The target is the type II secretion system pilot lipoprotein GspS from Enterobacterales, possibly one domain of it: MGNKLNLLVRTTSLFLVVAMAGCQNPQLTERQKTMSLNEQYNQLASVVAATKYLKYKCSRSDLPADSVIMKTANRVAVQKGWHSLSTEELVKHSDDIYHRLTKDSTQEQIKCNDFNRQLRKFINEL
The starting binder is an antibody Fv with a heavy chain (HC) and a light chain (LC), every chain here being numbered sequentially: VH: EVQLQQSGPELVQPGASVKISCKTSGYTFNIRRMHWVKQSHGKSLEWIGGIIIRTDEASYKQSFKDKATLTVDKSSSTAYMELNSLTSEDSAVYYCATHLWDYWGQGTLVTVSA VL: DILLTQSPAILSVSPGERVSFSCRASQSVFMNLHWFQQRINGSPRLLIEYASNSMSGIPSRFSGSGSGTDFTLTINSVESEDIADYYCQQTFKPPYTFGSGTKLEIK

The predicted pose of the binder on its target:
Amino acid sequence: MGNKLNLLVRTTSLFLVVAMAGCQNPQLTERQKTMSLNEQYNQLASVVAATKYLKYKCSRSDLPADSVIMKTANRVAVQKGWHSLSTEELVKHSDDIYHRLTKDSTQEQIKCNDFNRQLRKFINEL
Amino acid sequence: EVQLQQSGPELVQPGASVKISCKTSGYTFNIRRMHWVKQSHGKSLEWIGGIIIRTDEASYKQSFKDKATLTVDKSSSTAYMELNSLTSEDSAVYYCATHLWDYWGQGTLVTVSA
Amino acid sequence: DILLTQSPAILSVSPGERVSFSCRASQSVFMNLHWFQQRINGSPRLLIEYASNSMSGIPSRFSGSGSGTDFTLTINSVESEDIADYYCQQTFKPPYTFGSGTKLEIK
Repeated sequence: MGNKLNLLVRTTSLFLVVAMAGCQNPQLTERQKTMSLNEQYNQLASVVAATKYLKYKCSRSDLPADSVIMKTANRVAVQKGWHSLSTEELVKHSDDIYHRLTKDSTQEQIKCNDFNRQLRKFINEL
Repeated sequence: EVQLQQSGPELVQPGASVKISCKTSGYTFNIRRMHWVKQSHGKSLEWIGGIIIRTDEASYKQSFKDKATLTVDKSSSTAYMELNSLTSEDSAVYYCATHLWDYWGQGTLVTVSA
Repeated sequence: DILLTQSPAILSVSPGERVSFSCRASQSVFMNLHWFQQRINGSPRLLIEYASNSMSGIPSRFSGSGSGTDFTLTINSVESEDIADYYCQQTFKPPYTFGSGTKLEIK
């Protein structure tokens, strides 16, 4: 199943957090509210990177421009109370994670299936 | 939790217009885009178009560009579809559906009397 | 426009049987193919999105498979509540299109 994908997402603290960080959930967990700045960057950047993976590697042609994805991520961050994030650093983190996702040896269809399932809430915000 | 409530059935004469409403309730971020779908009796579903609620930007299947007009009233969280110049071929059930297709209105029956 | 061809038009099966619904696209839609159930007098209900991802609350007897142009919805053991019309839909390229439907009947 996506063990390597889980490991990539888990370097940002939680696999479930990618789905939760997509992030129309008004009932944030207490742990998400107390996350460190580095964890905030990693969680949000993972969501952006996985959404771009759906767009470019999974033929999700309905997904918008990268700038809209990033603008939505910033809006979601503010809604979570994450006000210290730099857009420039978020772009750098997301690009790094995206490149690692493209080099990861897990089958592309498995990654596509996992991301389509996990990112539903974030995509609904686009 | 997300609910789409459509206006009631319409019985109208050929040449008239109707305006169907689709009122949304639930999470404020659930409804980014609204789709409209036609289903003629005993037939499949046909996408009419969609509207981005935030910007009022509508897109249409080519065959509906001169038939349907999609609008939204943000203050009441209500999407609208107006059908003009009605004929018997417009008799159908019309649905609204959310951006990711997981929530649908109950349908509005439009009957155009011959 | 991308044409979705569903076959057969009618499936008539006994309770407990395994049944499969076919949807073929006129061009590749990759995984952008979804399945809906519509019971009599009901609104469409999304069962499966992106070929194989089951929606929350859908019974485990429903599954989807395929990619590209050939897609299958399967009910492992049909129950009487499954009497409905089933539609596939593509969202790869506007205009979004639906298949002609397959009616499931129980003998």
Nothing here has been tested at the bench; the structures and every effect on binding are model predictions.

With valine in place of HC Tyr27 and valine in place of LC Phe30, the binder is predicted to hold on to the target far more loosely than the best design so far, which is the starting design and stays so. HC Tyr27, in CDR-H1, has no steady contact with the target, and neither does its replacement. LC Phe30, in CDR-L1, packs against the target's Ser59, and valine still does. Nearby, however, LC Glu49 stops packing on the target's Arg120 and LC Phe92 stops packing on its Ser61. Losing the broad aromatic ring at LC 30 may contribute, but the two mutations are not separated.

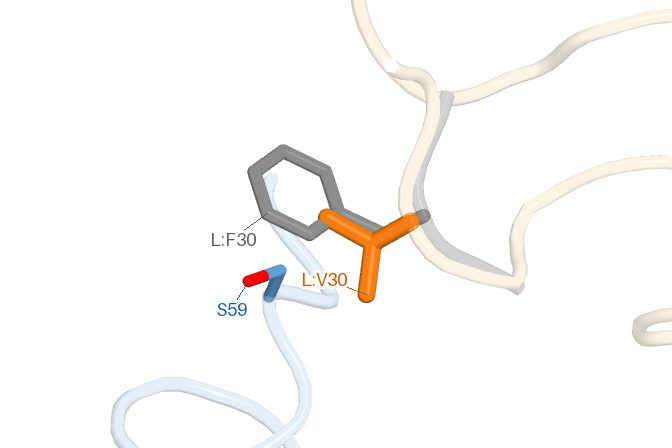
Valine in place of LC Phe30, near the target's Ser59, with the old side chain in gray, the new one in orange and the target in blue. Only one of the repeated predictions is pictured each time, with dashes for its possible hydrogen bonds; the discussion ignores those that don't recur across predictions.

Under tyrosine in place of LC Asn32 and lysine in place of LC Tyr96, the predicted affinity of this binder moves sharply downward, and the starting design is kept. In CDR-L1, the side chain of LC Asn32 hydrogen-bonds to the backbone of the target's Ser59. LC Tyr96, in CDR-L3, only grazes the target's Asp62. The model places neither new side chain reliably, so the contacts say little about the cause. Tyrosine is much larger than asparagine and may simply not fit.

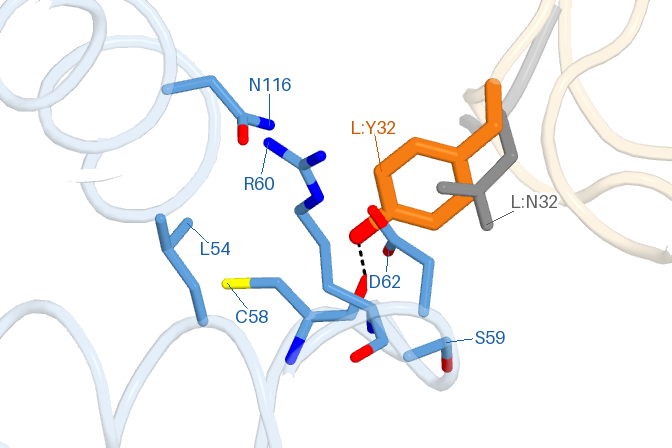
Tyrosine in place of LC Asn32, with the target's Ser59, Cys58, Arg60 and neighboring residues.

Computationally, the binder carrying glycine in place of HC Asp102 and lysine in place of LC Ser52 binds unfavorably compared with the best design so far, which does not change. HC Asp102, in CDR-H3, forms a salt bridge with the target's Arg120 and packs on it; glycine makes only slight contact there. LC Ser52, in CDR-L2, lightly touches the target's Asn113, and lysine adds a light touch on Gln109. The likely reason is that glycine has no negative charge to offer Arg120, though the lysine could also play a part.

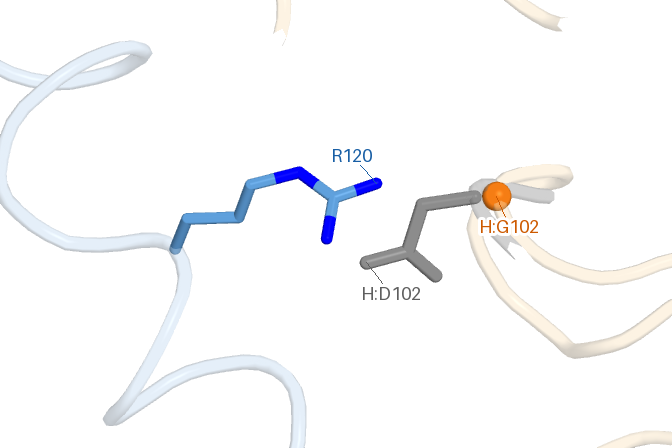
Glycine in place of HC Asp102, beside the target's Arg120.

With arginine in place of HC Leu100 and glutamine in place of LC Ser52, the binder plausibly binds the target much worse, according to the model, so the starting design remains the reference. HC Leu100, in CDR-H3, packs on the target's Arg120 and Asn124, and its backbone hydrogen-bonds to Arg120. LC Ser52 has only its slight contact with Asn113. Neither replacement has a dependable modelled position. Arginine puts a positive charge where a greasy side chain sat, close to the target's own Arg120, which probably hurts.

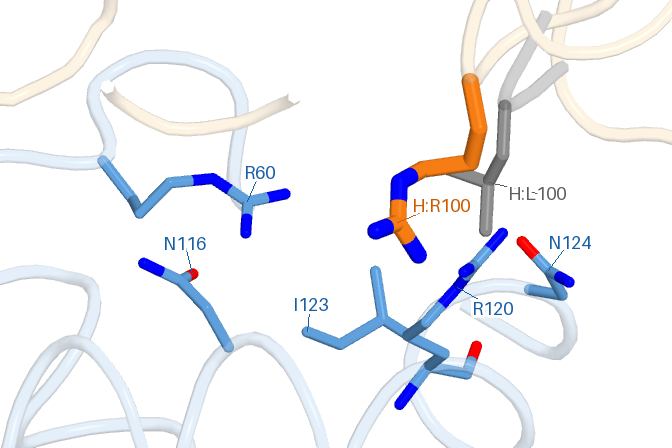
Arginine in place of HC Leu100, with the target's Arg120, Asn124, Ile123 and neighboring residues.

Here is what threonine in place of HC Asn30 and tyrosine in place of HC Leu100 do to this binder: together they lower its predicted affinity, and neither is carried forward. The backbone of HC Asn30, in CDR-H1, hydrogen-bonds to the target's Asn124, while threonine has no steady contact. Tyrosine at HC 100 gives up leucine's contacts with Arg120 and Asn124 and packs on the target's Asp62 and Ile123 instead. The whole pose shifts: HC Arg32 loses its contacts with Glu125 but bonds to the backbone of Asn124, while LC Tyr50 and LC Ser52 gain hydrogen bonds to Asp62 and Asn113. With gains and losses on both sides, the contacts do not settle why the result is worse.

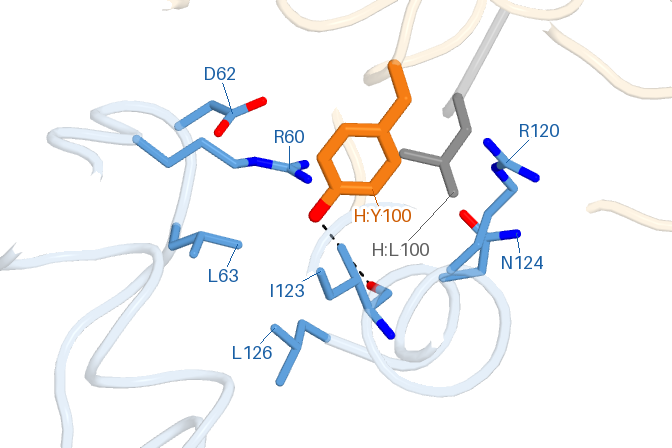
Tyrosine in place of HC Leu100, with the target's Asp62, Ile123, Arg120, Asn124 and neighboring residues.

In terms of predicted binding, glycine in place of HC Arg32 with isoleucine in place of LC Phe30 is a large step backward from the best design so far, still the starting one. HC Arg32, in CDR-H1, lies near the like-charged Arg75 of the target, yet it packs on Glu125 and Leu126 and its side chain hydrogen-bonds to their backbone. Glycine only brushes Leu126, and isoleucine only brushes Ser59. The pose shifts, and HC His99 gains a hydrogen bond to Asp62, HC Leu100 gains packing on Ile123 and LC Asn32 bonds to the backbone of Cys58. These do not make up for the change, perhaps because both mutations remove side-chain surface from the interface.

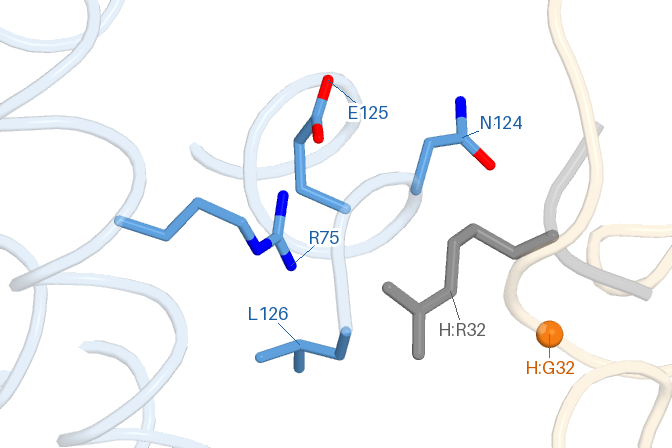
Glycine in place of HC Arg32, with the target's Arg75, Asn124, Glu125 and Leu126.

With isoleucine in place of HC Leu100 and glycine in place of LC Phe30, the binder is expected to hold on to the target far more loosely than the best design so far, and both mutations are dropped. Isoleucine still packs on the target's Arg120 but loses the backbone hydrogen bond to it and the packing on Asn124, which HC His99 takes up. Glycine at LC 30 barely meets Ser59. The missing aromatic side chain may matter most, but this pair cannot prove it.

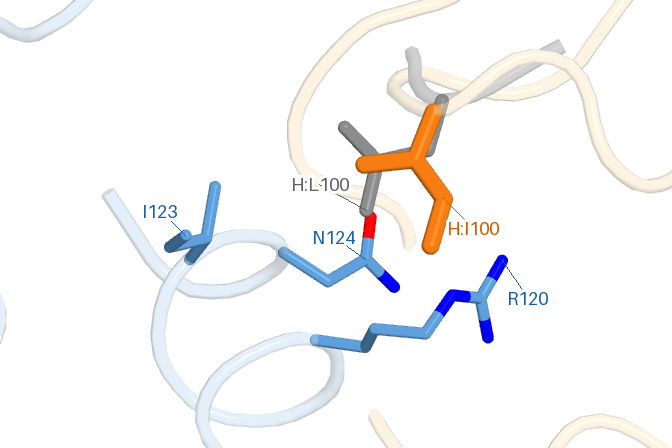
Isoleucine in place of HC Leu100, with the target's Arg120, Ile123 and Asn124.

Under serine in place of HC Asp102 and asparagine in place of LC Met31, the computed affinity of this binder moves far downward, leaving the starting design in place. Serine keeps a hydrogen bond to the target's Arg120 but not the salt bridge. LC Met31, in CDR-L1, packs on the target's Gln109; asparagine swaps that for light touches on Cys58, Cys112, Asn113 and Asn116. LC Ser52 gains a hydrogen bond to Asn113. A neutral serine probably cannot replace aspartate's charge opposite Arg120, although the loss of methionine's packing is mixed into the same result.

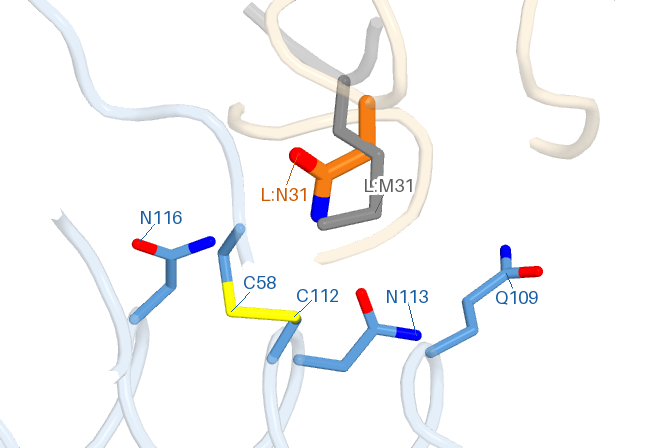
Asparagine in place of LC Met31, with the target's Gln109, Cys58, Cys112, Asn113 and Asn116.

Computationally, the binder carrying isoleucine in place of HC Phe29 and asparagine in place of HC His99 binds comparably to the best design so far, and the mutations are not kept. HC Phe29, in CDR-H1, only grazes the target's Gln24 and Asn124, and isoleucine has no steady contact. HC His99, in CDR-H3, lightly touches Ile123, Asn124 and Leu126; asparagine keeps the first two. HC Arg32 loses its hydrogen bond to the backbone of Glu125, and LC Glu49 its packing on Arg120. The small effect may reflect how little either original side chain touches the target.

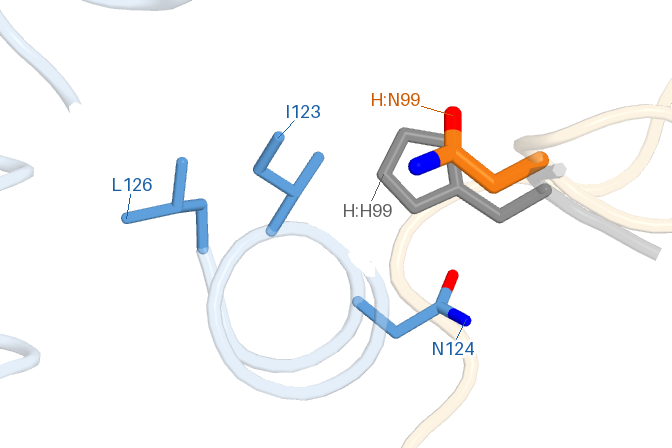
Asparagine in place of HC His99, with the target's Ile123, Asn124 and Leu126.

With valine in place of HC Phe29 and serine in place of LC Phe30, the model has the binder plausibly binding the target much worse, so the starting design stands. Valine still grazes the target's Asn124 but no longer Gln24. Serine replaces the packing of LC Phe30 with a hydrogen bond to Ser59, and LC Phe92 no longer packs on Ser61. A small polar side chain probably cannot stand in for the aromatic surface at LC 30, even with a hydrogen bond of its own.

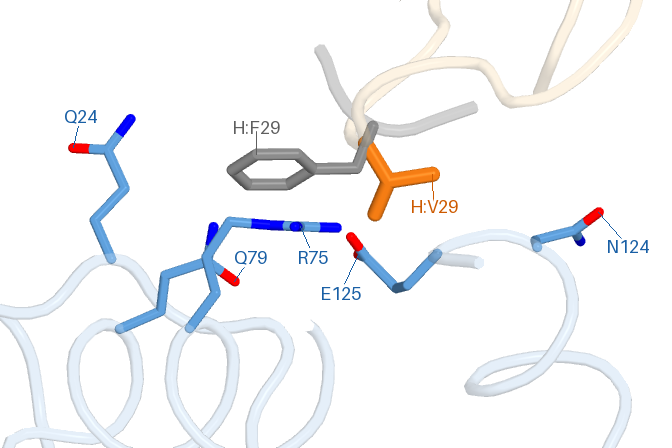
Valine in place of HC Phe29, with the target's Gln24, Asn124 and neighboring residues.

Here is what tyrosine in place of HC Asn30 and lysine in place of HC Arg32 do to this binder: they keep its predicted affinity about unchanged, and the best design so far is not replaced. Tyrosine preserves the backbone hydrogen bond to the target's Asn124. Lysine stays near the like-charged Arg75 and packs on Glu125, forming a salt bridge with it, but it loses arginine's hydrogen bonds to the backbone of Glu125 and Leu126 and the packing on Leu126. The new charge pairing may roughly offset those losses.

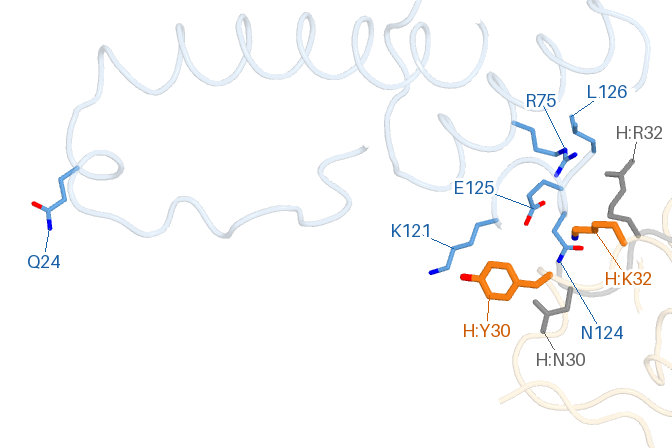
Lysine in place of HC Arg32 and tyrosine in place of HC Asn30, with the target's Arg75, Asn124, Glu125, Leu126 and neighboring residues.

In terms of predicted binding, isoleucine in place of HC Phe29 with glutamate in place of LC Phe30 is a step backward from the best design so far, which is retained. Isoleucine again has no steady contact. Glutamate hydrogen-bonds to the target's Ser59 instead of packing on it, and LC Phe92 loses its packing on Ser61, while HC Leu100 gains packing on Ile123. The same isoleucine appears earlier in a pair with almost no predicted effect, which points toward the charged glutamate as a poor substitute for an aromatic ring, without proving it.

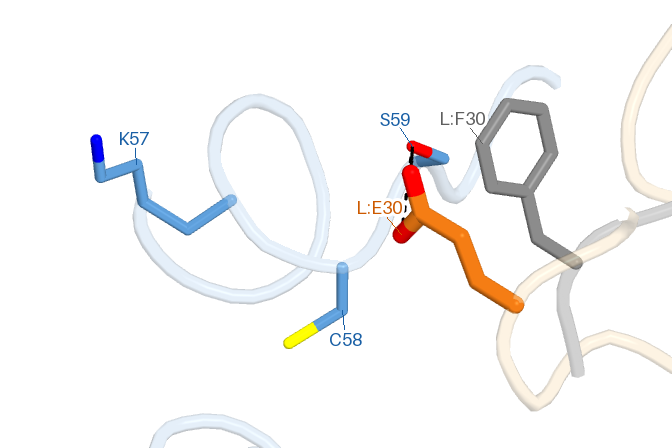
Glutamate in place of LC Phe30, with the target's Lys57, Cys58 and Ser59.

With tyrosine in place of HC Arg32 and leucine in place of LC Tyr96, the binder is predicted to hold on to the target more tightly than the best design so far, and both mutations are carried forward. Tyrosine packs on the target's Pro64, Asn124 and Leu126, and its backbone pairs with that of Asn124. Leucine at LC 96 has no steady contact. As the pose shifts, HC His99 packs on and hydrogen-bonds to Asp62, and HC Leu100 packs on Ile123; LC Glu49 gives up packing on Arg120. An uncharged aromatic side chain probably suits this patch better than an arginine facing Arg75, though the share owed to leucine is unknown.

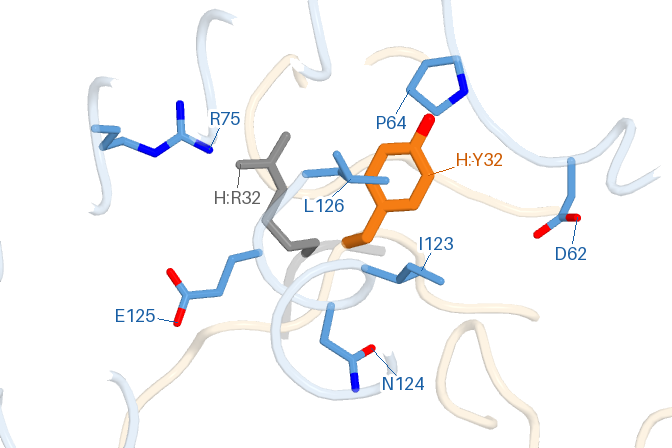
Tyrosine in place of HC Arg32, with the target's Pro64, Asn124, Leu126, Arg75 and neighboring residues.

Under threonine in place of HC Tyr32 and valine in place of LC Phe92, the modelled affinity of this binder moves sharply downward, and the design with tyrosine at HC 32 and leucine at LC 96 stays the best. Threonine hydrogen-bonds to the backbone of the target's Asn124 and packs on Glu125 and Leu126, but the contact with Pro64 goes. Valine, in CDR-L3, keeps the backbone hydrogen bond to Ser61 and packs on Ser59 rather than Ser61. HC His99 loses Asp62 and HC Leu100 loses Ile123, while LC Glu49 packs on Arg120 again. Both mutations replace an aromatic ring with a smaller side chain, a plausible common cause.

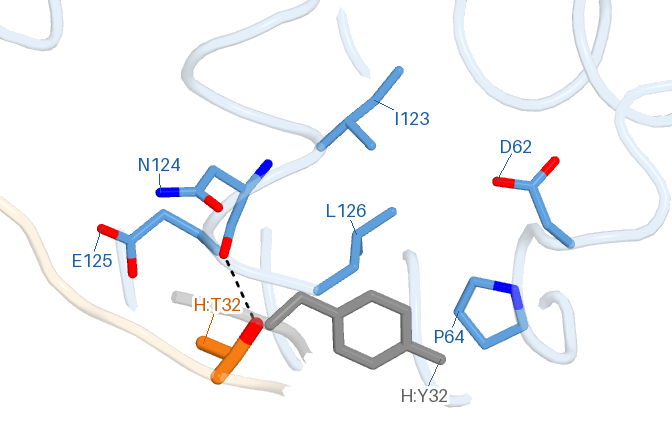
Threonine in place of HC Tyr32, with the target's Pro64, Asn124, Leu126, Asp62 and neighboring residues.

Computationally, the binder carrying proline in place of HC Asn30 and tyrosine in place of HC Asp102 binds far less favorably than the best design so far, which is unchanged. In that design HC Asn30 only grazes the target's Asn124 and Glu125, while HC Asp102 holds its salt bridge with Arg120. The model finds no trustworthy position for either new residue. Tyrosine lacks the negative charge that pairs with Arg120, a likely part of the loss, but proline's share cannot be told apart.

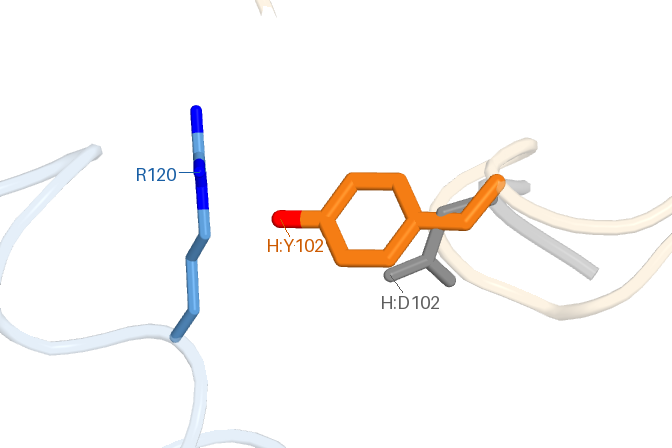
Tyrosine in place of HC Asp102, beside the target's Arg120.

With leucine in place of HC Ile31 and leucine in place of LC Asn53, the binder plausibly binds the target better, by the model's estimate, and both mutations join the best design so far. HC Ile31, in CDR-H1, lightly touches the target's Asn124, as does leucine. LC Asn53, in CDR-L2, packs on Asn113, and its side chain hydrogen-bonds to the backbone of Asn113 and to Arg117; leucine keeps only the packing. LC Met55 also stops packing on Arg120. The listed contacts shrink, so they do not explain the gain.

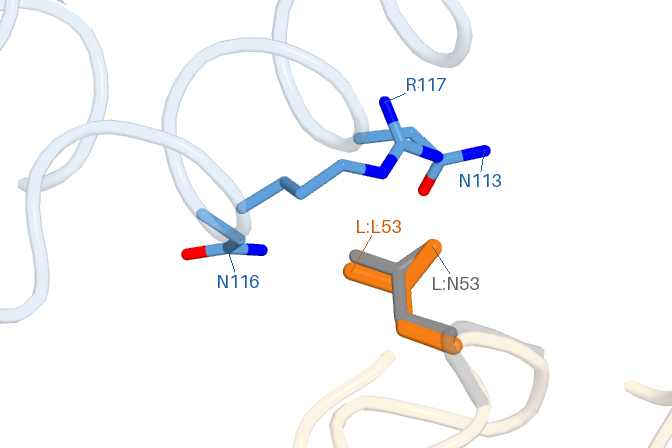
Leucine in place of LC Asn53, with the target's Asn113, Asn116 and Arg117.

Here is what tryptophan in place of HC Tyr32 and aspartate in place of HC Leu100 do to this binder: they lower its predicted affinity, and neither is kept. Tryptophan packs on the target's Leu63, Pro64, Ile123 and Leu126 and keeps the backbone pairing with Asn124. Aspartate, however, barely touches Asn124, where leucine packs on Arg120 and Ile123. HC His99 trades its contacts with Asp62 for a hydrogen bond to Asn124. The likelier weak point is the charged aspartate replacing a greasy side chain, since tryptophan stays well packed, but the pair leaves this open.

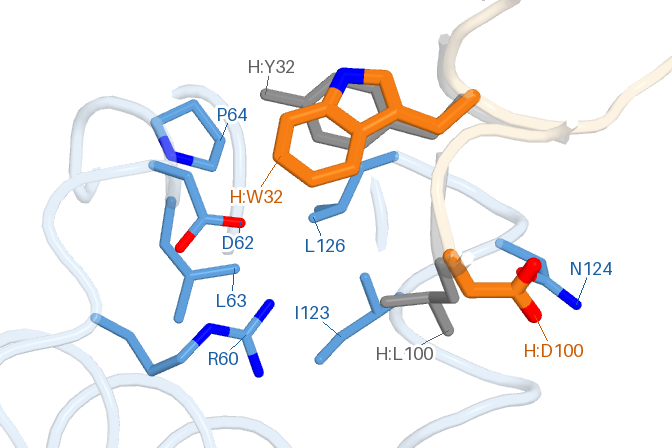
Tryptophan in place of HC Tyr32 and aspartate in place of HC Leu100, with the target's Pro64, Ile123, Asn124, Leu126, Asp62 and neighboring residues.

The overall best design carries leucine at HC 31, tyrosine at HC 32, leucine at LC 53 and leucine at LC 96, and is predicted to bind far better than the starting design: VH: EVQLQQSGPELVQPGASVKISCKTSGYTFNLYRMHWVKQSHGKSLEWIGGIIIRTDEASYKQSFKDKATLTVDKSSSTAYMELNSLTSEDSAVYYCATHLWDYWGQGTLVTVSA VL: DILLTQSPAILSVSPGERVSFSCRASQSVFMNLHWFQQRINGSPRLLIEYASLSMSGIPSRFSGSGSGTDFTLTINSVESEDIADYYCQQTFKPPLTFGSGTKLEIK

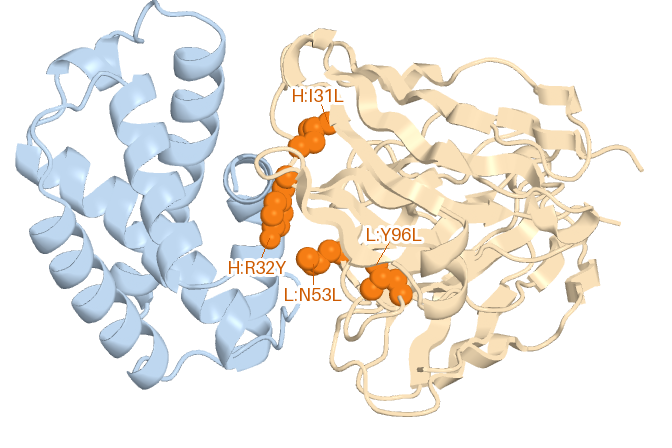
The whole complex of the final design, with the target in pale blue, the binder in pale orange and the side chains that differ from the start as orange spheres.

The predictions favor a binder that meets this target with a few well-placed greasy and aromatic side chains around one firm charge pair. HC 102 should stay aspartate, opposite the target's Arg120: glycine, serine and tyrosine all accompany losses. LC Glu49 also pairs with Arg120 but is never varied. HC 100 favors leucine, packed on Arg120 and Ile123; arginine, aspartate, tyrosine and isoleucine all appear in weaker designs, though always with a partner mutation.

HC 32 favors a tyrosine against Pro64, Asn124 and Leu126. Glycine and threonine there come with large losses, lysine is about level with the original arginine, and tryptophan remains unresolved. LC 30 favors phenylalanine against Ser59, since valine, isoleucine, glycine, serine and glutamate all accompany worse predictions. LC Phe92, beside Ser61, and LC Asn32, bonded to the backbone of Ser59, also look worth keeping, each on the evidence of a single paired test. Leucine is acceptable at LC 53 near Asn113, even at the cost of hydrogen bonds.

What to avoid, then, is neutralizing the aspartate that faces Arg120, putting charge at HC 100, or trimming the aromatic side chains at HC 32 and LC 30. HC Phe29 seems more tolerant, at least of isoleucine. Because every step changes two residues at once, these preferences are best read as patterns across steps, not as proven effects of single mutations.